The target is a lysozyme family protein from Clostridioides difficile.

Target sequence: SSKNQGIDDLNVAIQSYNYGGGYVGYVAGKGKKHTFNLAESFAREKSGGKKVTYTNPIAIAKNGGWRYGYGNMFYVELVNQYLTVPQVSGELAQKVMNEALKYQGW

Starting antibody Fv, numbered sequentially along each chain: VH: QVQLKESGPGLVAPSQSLSITCTVSGFSLTKYGVNWVRQPPGKGLEWLGMIDHDGDKYYNSALKSRLSISKDNSKSQVFLKMNSLHTDDTARYYCARLPPTPDLYWGQGTTLTVSS VL: DIQMTQSPASLSASVGETVTITCRASGNVYNYLAWYQQKQGKSPQLLVYYASKLKDGVPSRFSGSGSGTQYSLKINSLQPEDFGSYYCQHLYEAPLTFGGGTKLEIK

This is the structural model for those sequences.
């Protein structure tokens, strides 16, 4: 887990749910904080550079609609989108985040 | 006002090299990739390769040893080079910005004839 | 590499008929599949993207369907202006291969 490596960034935990625990170690040596660039570089390494089309609106806005073919490098952005919806209460936002922590690739 | 326009030599002898330039306007090569496609007379469309926004290049496996794609972002130009031309390389050559979104743009194409 | 097998290679039909053209991918393309119409001497024109989404301005008699490795383009109530060649192309991962094409001729 991220706590075992001195990391308390929630986004590391969220992205690691999608990528697996290897991402925790990856980030630990690179500032202990999730960034999109770190999520992208991890997926680049794990996919061998393989890109696939991905037309989620967040990806379209960021890079025109692609991701690396390992997990989902946009996973934190997708989860945080739910957490910023105006009609979502603090309890409901936490429940959405906990459910997102259970899922892969979405 | 997205446009792509191909410019090439028209006629080339066998064994020589082809160089075609795709000049783009209305979008940035730092944001969108460009694809090369050809169509021999009376035949179907054949994807040749692409260069993406990062400058990564991908090629048709059957032609990879003879193809080179490059670009100059500041000049809004993408270049296709093909070595060791055969008469079978006679075709109309297109550059295109292809979906996944509905924003499809093809150039008019330029004809290459490979003949003695 | 994902190859696209398109059938039929050629098709003859009368105005008013319904025709279906199919493409099979050798691997999953996750609905990243486009259909094009090409008239003689012209560049290909997009009809359908993302397997089933109709490009703005394309008549509603055209429809795309499918998922996974199997995709179809259907033209209901065929019109004289629909003759020409049709191509599928997957856009999931490079190489972005085309189907072999279907030449649609009006009887």
């Amino acid at each position: 887990s991220s706590k075992n490596q001195g990391i308390d960034d929630l986004n590391v935990a969220i992205q690691s749910y999608n990528y697996g625990g290897g991402y925790v170690g990856y980030v630990a040596g690179k500032g202990k904080k999730h960034t999109f660039n770190l999520a992208e570089s991890f997926a680049r390494e794990k996919s061998g550079g393989k890109k696939v089309t991905y037309t989620n609106p967040i990806a379209i806005a960021k890079n025109g609609g692609w991701r690396y073919g390992y997990g989902n490098m946009f996973y934190v952005e997708l989860v945080n989108q739910y957490l910023t919806v105006p009609q979502v209460s603090g309890e409901l936002a936490q429940k959405v985040m906990n459910e997102a922590l259970k899922y892969q690739g979405w | 006002q997205v446009q792509l326009k191909e410019s090439g030599p028209g006629l080339v002898a066998p064994s020589q090299s082809l160089s075609i330039t795709c000049t783009v306007s209305g979008f940035s090569l730092t944001k969108y990739g460009v694809n090369w496609v050809r169509q021999p007379p009376g035949k179907g469309l054949e994807w040749l390769g692409m260069i993406d926004h990062d400058g990564d290049k991908y090629y048709n496996s059957a032609l990879k040893s003879r193809l080179s794609i490059s670009k100059d972002n500041s000049k809004s130009q993408v270049f296709l080079k093909m070595n060791s031309l055969h008469t079978d390389d006679t075709a109309r050559y297109y550059c295109a910005r292809l979906p996944p979104t509905p924003d499809l743009y093809w150039g008019q194409g330029t004809t290459l004839t490979v003949s003695s | 590499d994902i190859q696209m097998t398109q059938s039929p290679a050629s098709l003859s039909a009368s105005v008013g008929e319904t025709v279906t053209i199919t493409c099979r991918a050798s691997g999953n393309v996750y609905n990243y599949l486009a259909w094009y119409q090409q008239k003689q001497g012209k560049s290909p024109q997009l009809l359908v993207y993302y397997a089933s989404k109709l490009k703005d301005g394309v008549p509603s008699r055209f429809s795309g369907s499918g998922s996974g490795t199997q995709y179809s383009l259907k033209i209901n109530s065929l019109q004289p202006e629909d003759f020409g060649s049709y191509y599928c192309q997957h856009l999931y991962e490079a190489p972005l291969t085309f189907g072999g094409g279907t030449k649609l001729e009006i009887k």

All structures, and every gain, loss or tie in binding, are computed rather than measured.

What happens in the first trial, when VL Y92D puts an aspartate in place of a CDR-L3 tyrosine?

Prediction: The modelled interaction gets weaker, so the starting design remains the template, the best design so far. The tyrosine's ring rests against target V52 while its backbone hydrogen-bonds to target T53. The variant has no reliable pose, but a short, charged side chain is probably a poor partner for a nonpolar valine.

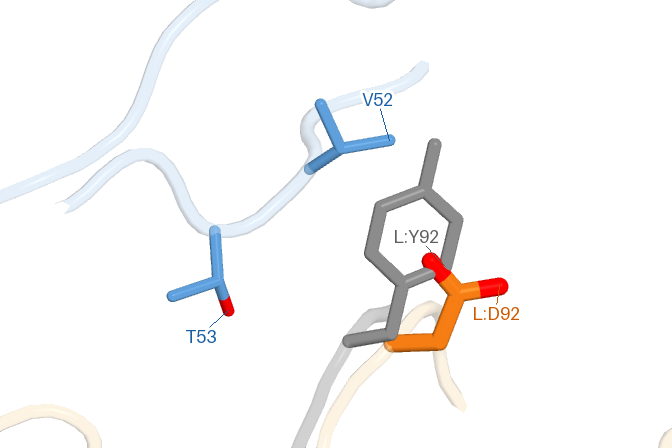
VL Y92D, with the old side chain in gray, the new one in orange, and target V52 and T53 in blue. In every panel, a dashed line is a polar contact in that particular model; the text counts only contacts that most of the models share.

How does a nonpolar residue fare at the same position, with VL Y92L?

Prediction: Predicted affinity decreases, and the tyrosine stays. Leucine could in principle cover target V52, yet no dependable binding mode emerges. Hydrophobicity alone seems insufficient, and a broad, flat ring may help seat the backbone against target T53.

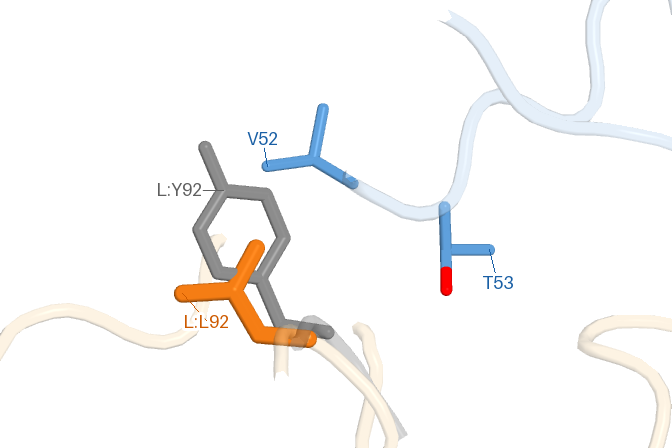
VL Y92L laid onto the template's pose, beside target V52 and T53.

What does VL E93D do, one residue further along CDR-L3?

Prediction: This substitution is predicted to weaken binding and is dropped. The glutamate forms a salt bridge with target K50. Aspartate keeps the charge but is one methylene shorter, so it may struggle to reach the lysine, although the variant's placement is too uncertain to confirm this.

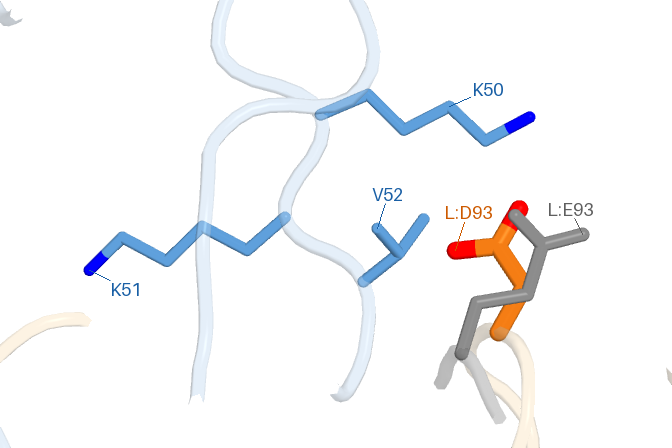
VL E93D laid onto the template's pose, near target K50, K51 and V52.

What if VH D54L exchanges an aspartate in CDR-H2 for leucine?

Prediction: The modelled interface deteriorates, leaving the template unchanged. VH D54 joins VH D52 and D56 in forming salt bridges to target K51. Leucine has a similar branched shape but no charge to offer the lysine, which may be why the variant finds no convincing pose.

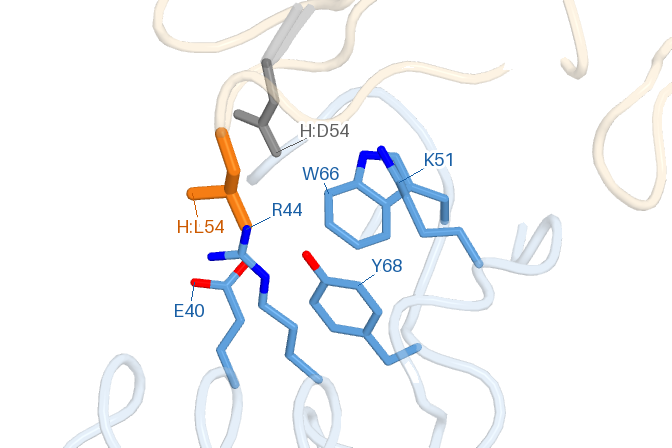
VH D54L among target E40, R44, K51, W66 and Y68.

How does VH D54R/VL Y92F perform, reversing a charge in CDR-H2 and removing a hydroxyl in CDR-L3?

Prediction: Predicted affinity decreases, and neither substitution is kept. Arginine would put a positive charge near target K51, where aspartate made a salt bridge, while phenylalanine retains a ring for target V52. Repulsion is the likelier cause, but the pose is unreliable and the trial does not separate the two changes.

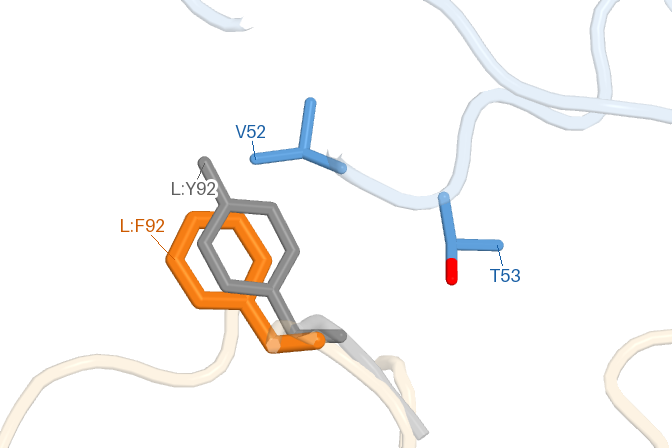
VL Y92F laid onto the template's pose, with target V52 and T53.

What follows when VH D52Y brings a tyrosine into CDR-H2?

Prediction: The modelled interaction gets stronger, and this variant becomes the template. The aspartate's salt bridge to target K51 gives way to packing against both K51 and W66 of the target. Nearby, VH Y58 gains a hydrogen bond to the backbone of target G49. An aromatic ring suits both a lysine's hydrocarbon stem and a tryptophan, and the lost charge is probably affordable because VH D54 and D56 still pair with that lysine.

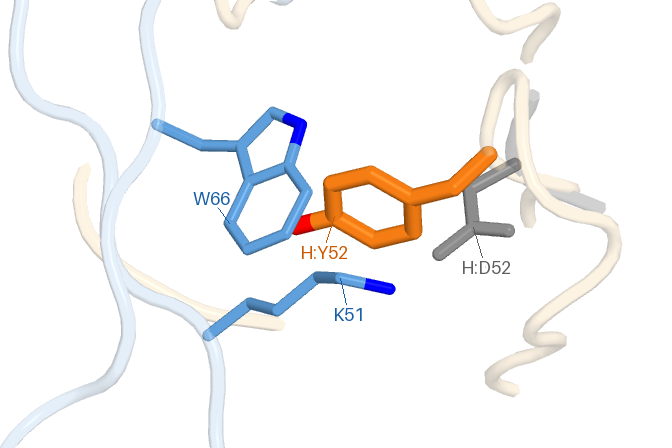
VH D52Y beside target K51 and W66.

What is the effect of VH D56E/P100V, which lengthens an acid in CDR-H2 and replaces a proline in CDR-H3?

Prediction: Predicted affinity is about the same, so the template stands. VH D56 forms salt bridges with target R44 and K51, whereas glutamate keeps only the one to K51. The proline grazes target T53, T55, G64 and G65, and valine makes no lasting contact. The bond from VH Y58 to target G49 also disappears. The contacts do not explain why these losses cost so little.

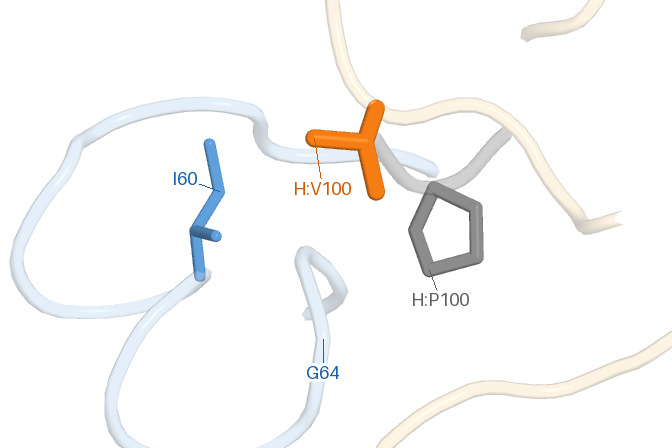
VH P100V near target I60 and G64, with the template laid onto the new pose.

What happens when VL Y32A trims a CDR-L1 tyrosine to alanine?

Prediction: The modelled interface deteriorates sharply, and the substitution is discarded. The tyrosine lies against target T53 and T55 and hydrogen-bonds to both the side chain and backbone of T55. A methyl group can supply little of that packing and neither bond, which probably accounts for the lack of a credible pose.

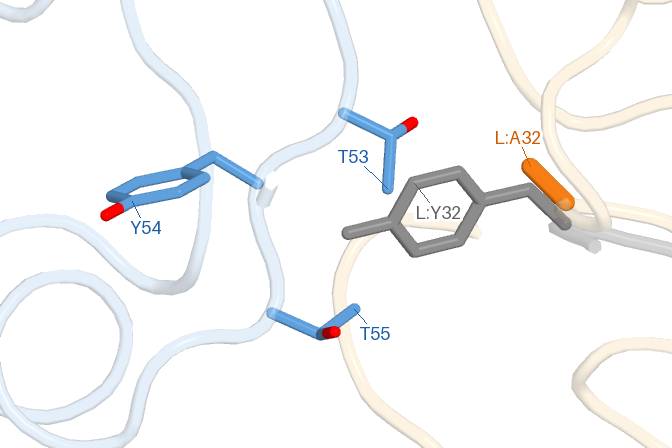
VL Y32A beside target T53, Y54 and T55.

What about VH T101L/VL Y32G, pairing a leucine in CDR-H3 with a glycine at that CDR-L1 position?

Prediction: The pair is predicted to weaken binding greatly and is not carried forward. VH T101 has no stable contact with the target, and with the variant's pose unresolved, the leucine's role is unknown. Glycine removes the side chain that covered target T53 and T55, and the alanine result suggests that this alone could explain the drop.

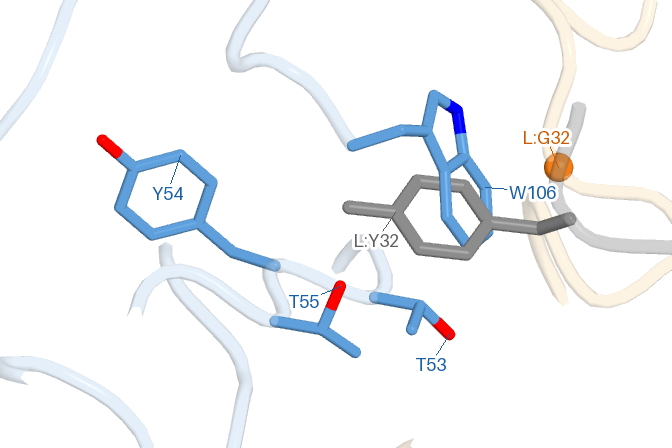
VL Y32G with target T53, Y54, T55 and W106.

How does the template respond to valine in CDR-H2, with VH D54V?

Prediction: Predicted affinity decreases steeply, so the aspartate stays. Valine cannot form the salt bridge to target K51, and the variant cannot be placed with confidence. Since leucine also lost ground here, this position appears to need charge more than nonpolar bulk.

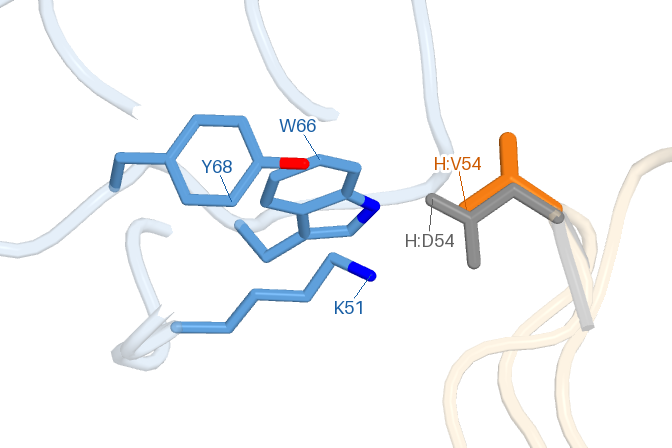
VH D54V laid onto the template's pose, near target K51, W66 and Y68.

What comes of VH D54L/VL L91V, changing CDR-H2 and CDR-L3 together?

Prediction: The modelled interaction gets much weaker, and both substitutions are set aside. The acid that paired with target K51 is again missing, a likely cause given the earlier trials. VL L91 hydrogen-bonds to target T53 through its backbone, which valine could also do, but without a trustworthy pose or a separate trial its effect is unknown.

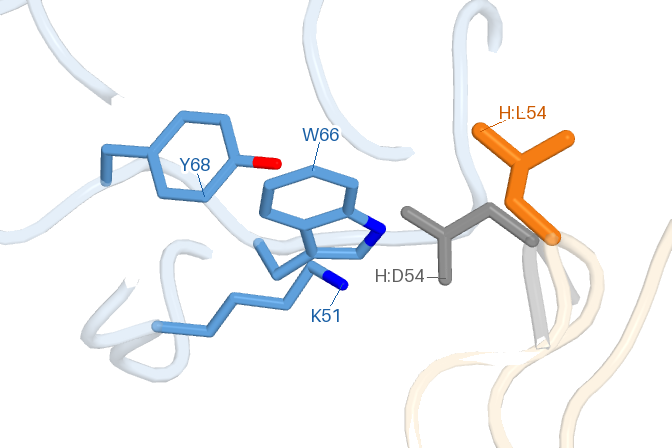
VH D54L laid onto the template's pose, with target K51, W66 and Y68.

What if VH H53N turns the CDR-H2 histidine into asparagine?

Prediction: The modelled interface improves, and VH H53N joins VH D52Y in the template. Histidine packs against target W66 and hydrogen-bonds to it. Asparagine keeps a hydrogen bond to that tryptophan but packs against target N63, and VH K31 gains a backbone-to-backbone hydrogen bond with target G64. The smaller polar side chain may let VH settle closer to this target loop.

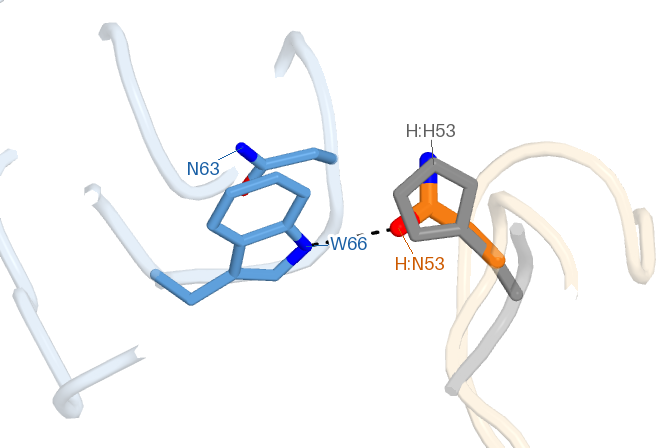
VH H53N beside target N63 and W66.

How does leucine do in CDR-L1, with VL Y32L?

Prediction: The modelled interaction holds roughly steady, and the template keeps its tyrosine. Leucine still packs against target T53 but gives up the packing and hydrogen bond at target T55. Set beside alanine and glycine, this suggests that bulk against target T53 matters more than the hydroxyl.

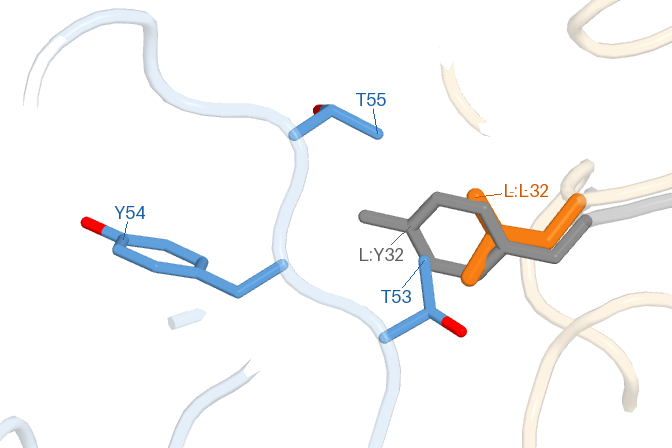
VL Y32L near target T53, Y54 and T55.

What results from VH N53L/VL Y32T, with leucine in CDR-H2 and threonine in CDR-L1?

Prediction: There is a large decrease in predicted affinity, and the template is retained. Leucine cannot reproduce the asparagine's side-chain hydrogen bonding at target W66, and threonine may be too small to cover target T53 and T55. No reliable pose is found, and either substitution or both could be responsible.

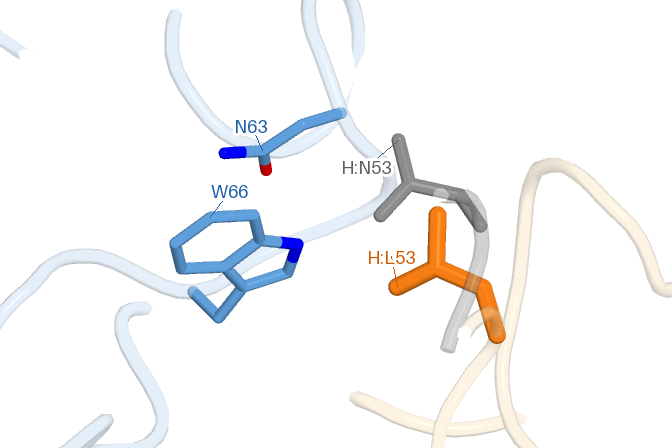
VH N53L with target N63 and W66.

What does VH P99V/VL Y92W do, replacing a CDR-H3 proline and enlarging the CDR-L3 ring?

Prediction: Together they are predicted to strengthen binding, and both enter the template. The proline has no consistent target contact, whereas valine brushes target T55 and G64. Tryptophan preserves the tyrosine's packing against target V52 and its backbone hydrogen bonds to target T53. A broader ring may cover that valine better, or losing the proline may let CDR-H3 adjust, but neither change was tested alone.

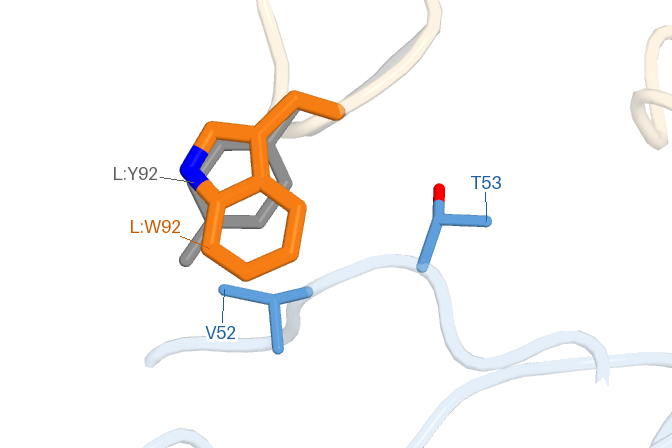
VL Y92W beside target V52 and T53.

The best design overall carries VH D52Y/H53N/P99V and VL Y92W. Its predicted binding is far stronger than that of the starting design, with moderate confidence in the modelled interface.

Final sequence: VH: QVQLKESGPGLVAPSQSLSITCTVSGFSLTKYGVNWVRQPPGKGLEWLGMIYNDGDKYYNSALKSRLSISKDNSKSQVFLKMNSLHTDDTARYYCARLVPTPDLYWGQGTTLTVSS VL: DIQMTQSPASLSASVGETVTITCRASGNVYNYLAWYQQKQGKSPQLLVYYASKLKDGVPSRFSGSGSGTQYSLKINSLQPEDFGSYYCQHLWEAPLTFGGGTKLEIK

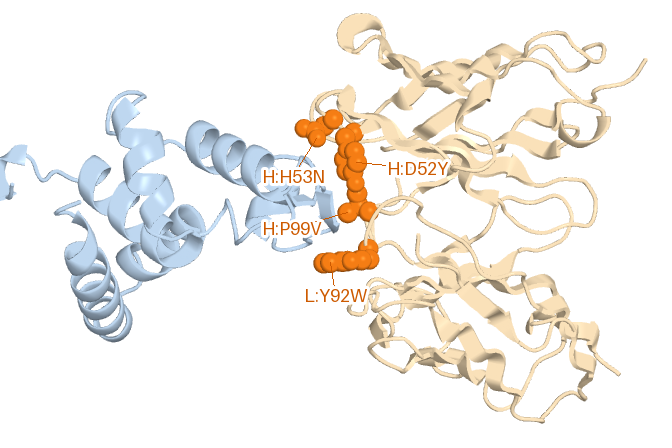
The final complex, with the target in pale blue, the binder in pale orange and the side chains that differ from the start as orange spheres.

The predictions favor a binder that meets target K51 with both charge and packing: acids at VH 54 and 56, and an aromatic ring at VH 52 that also reaches target W66. At VH 53 they favor a compact polar side chain that hydrogen-bonds to target W66 and fits against target N63. Along the target stretch from V52 to T55, they favor tyrosine or tryptophan at VL 92, backbone hydrogen bonds from VL 91 and 92 to target T53, and a bulky residue such as tyrosine or leucine at VL 32. Glutamate at VL 93 supplies the partner for target K50, while the prolines at VH 99 and 100 appear replaceable, though each was changed only as part of a pair.

The predictions argue against nonpolar or positive residues at VH 54, small residues at VL 32, aspartate or leucine at VL 92, and a shorter acid at VL 93.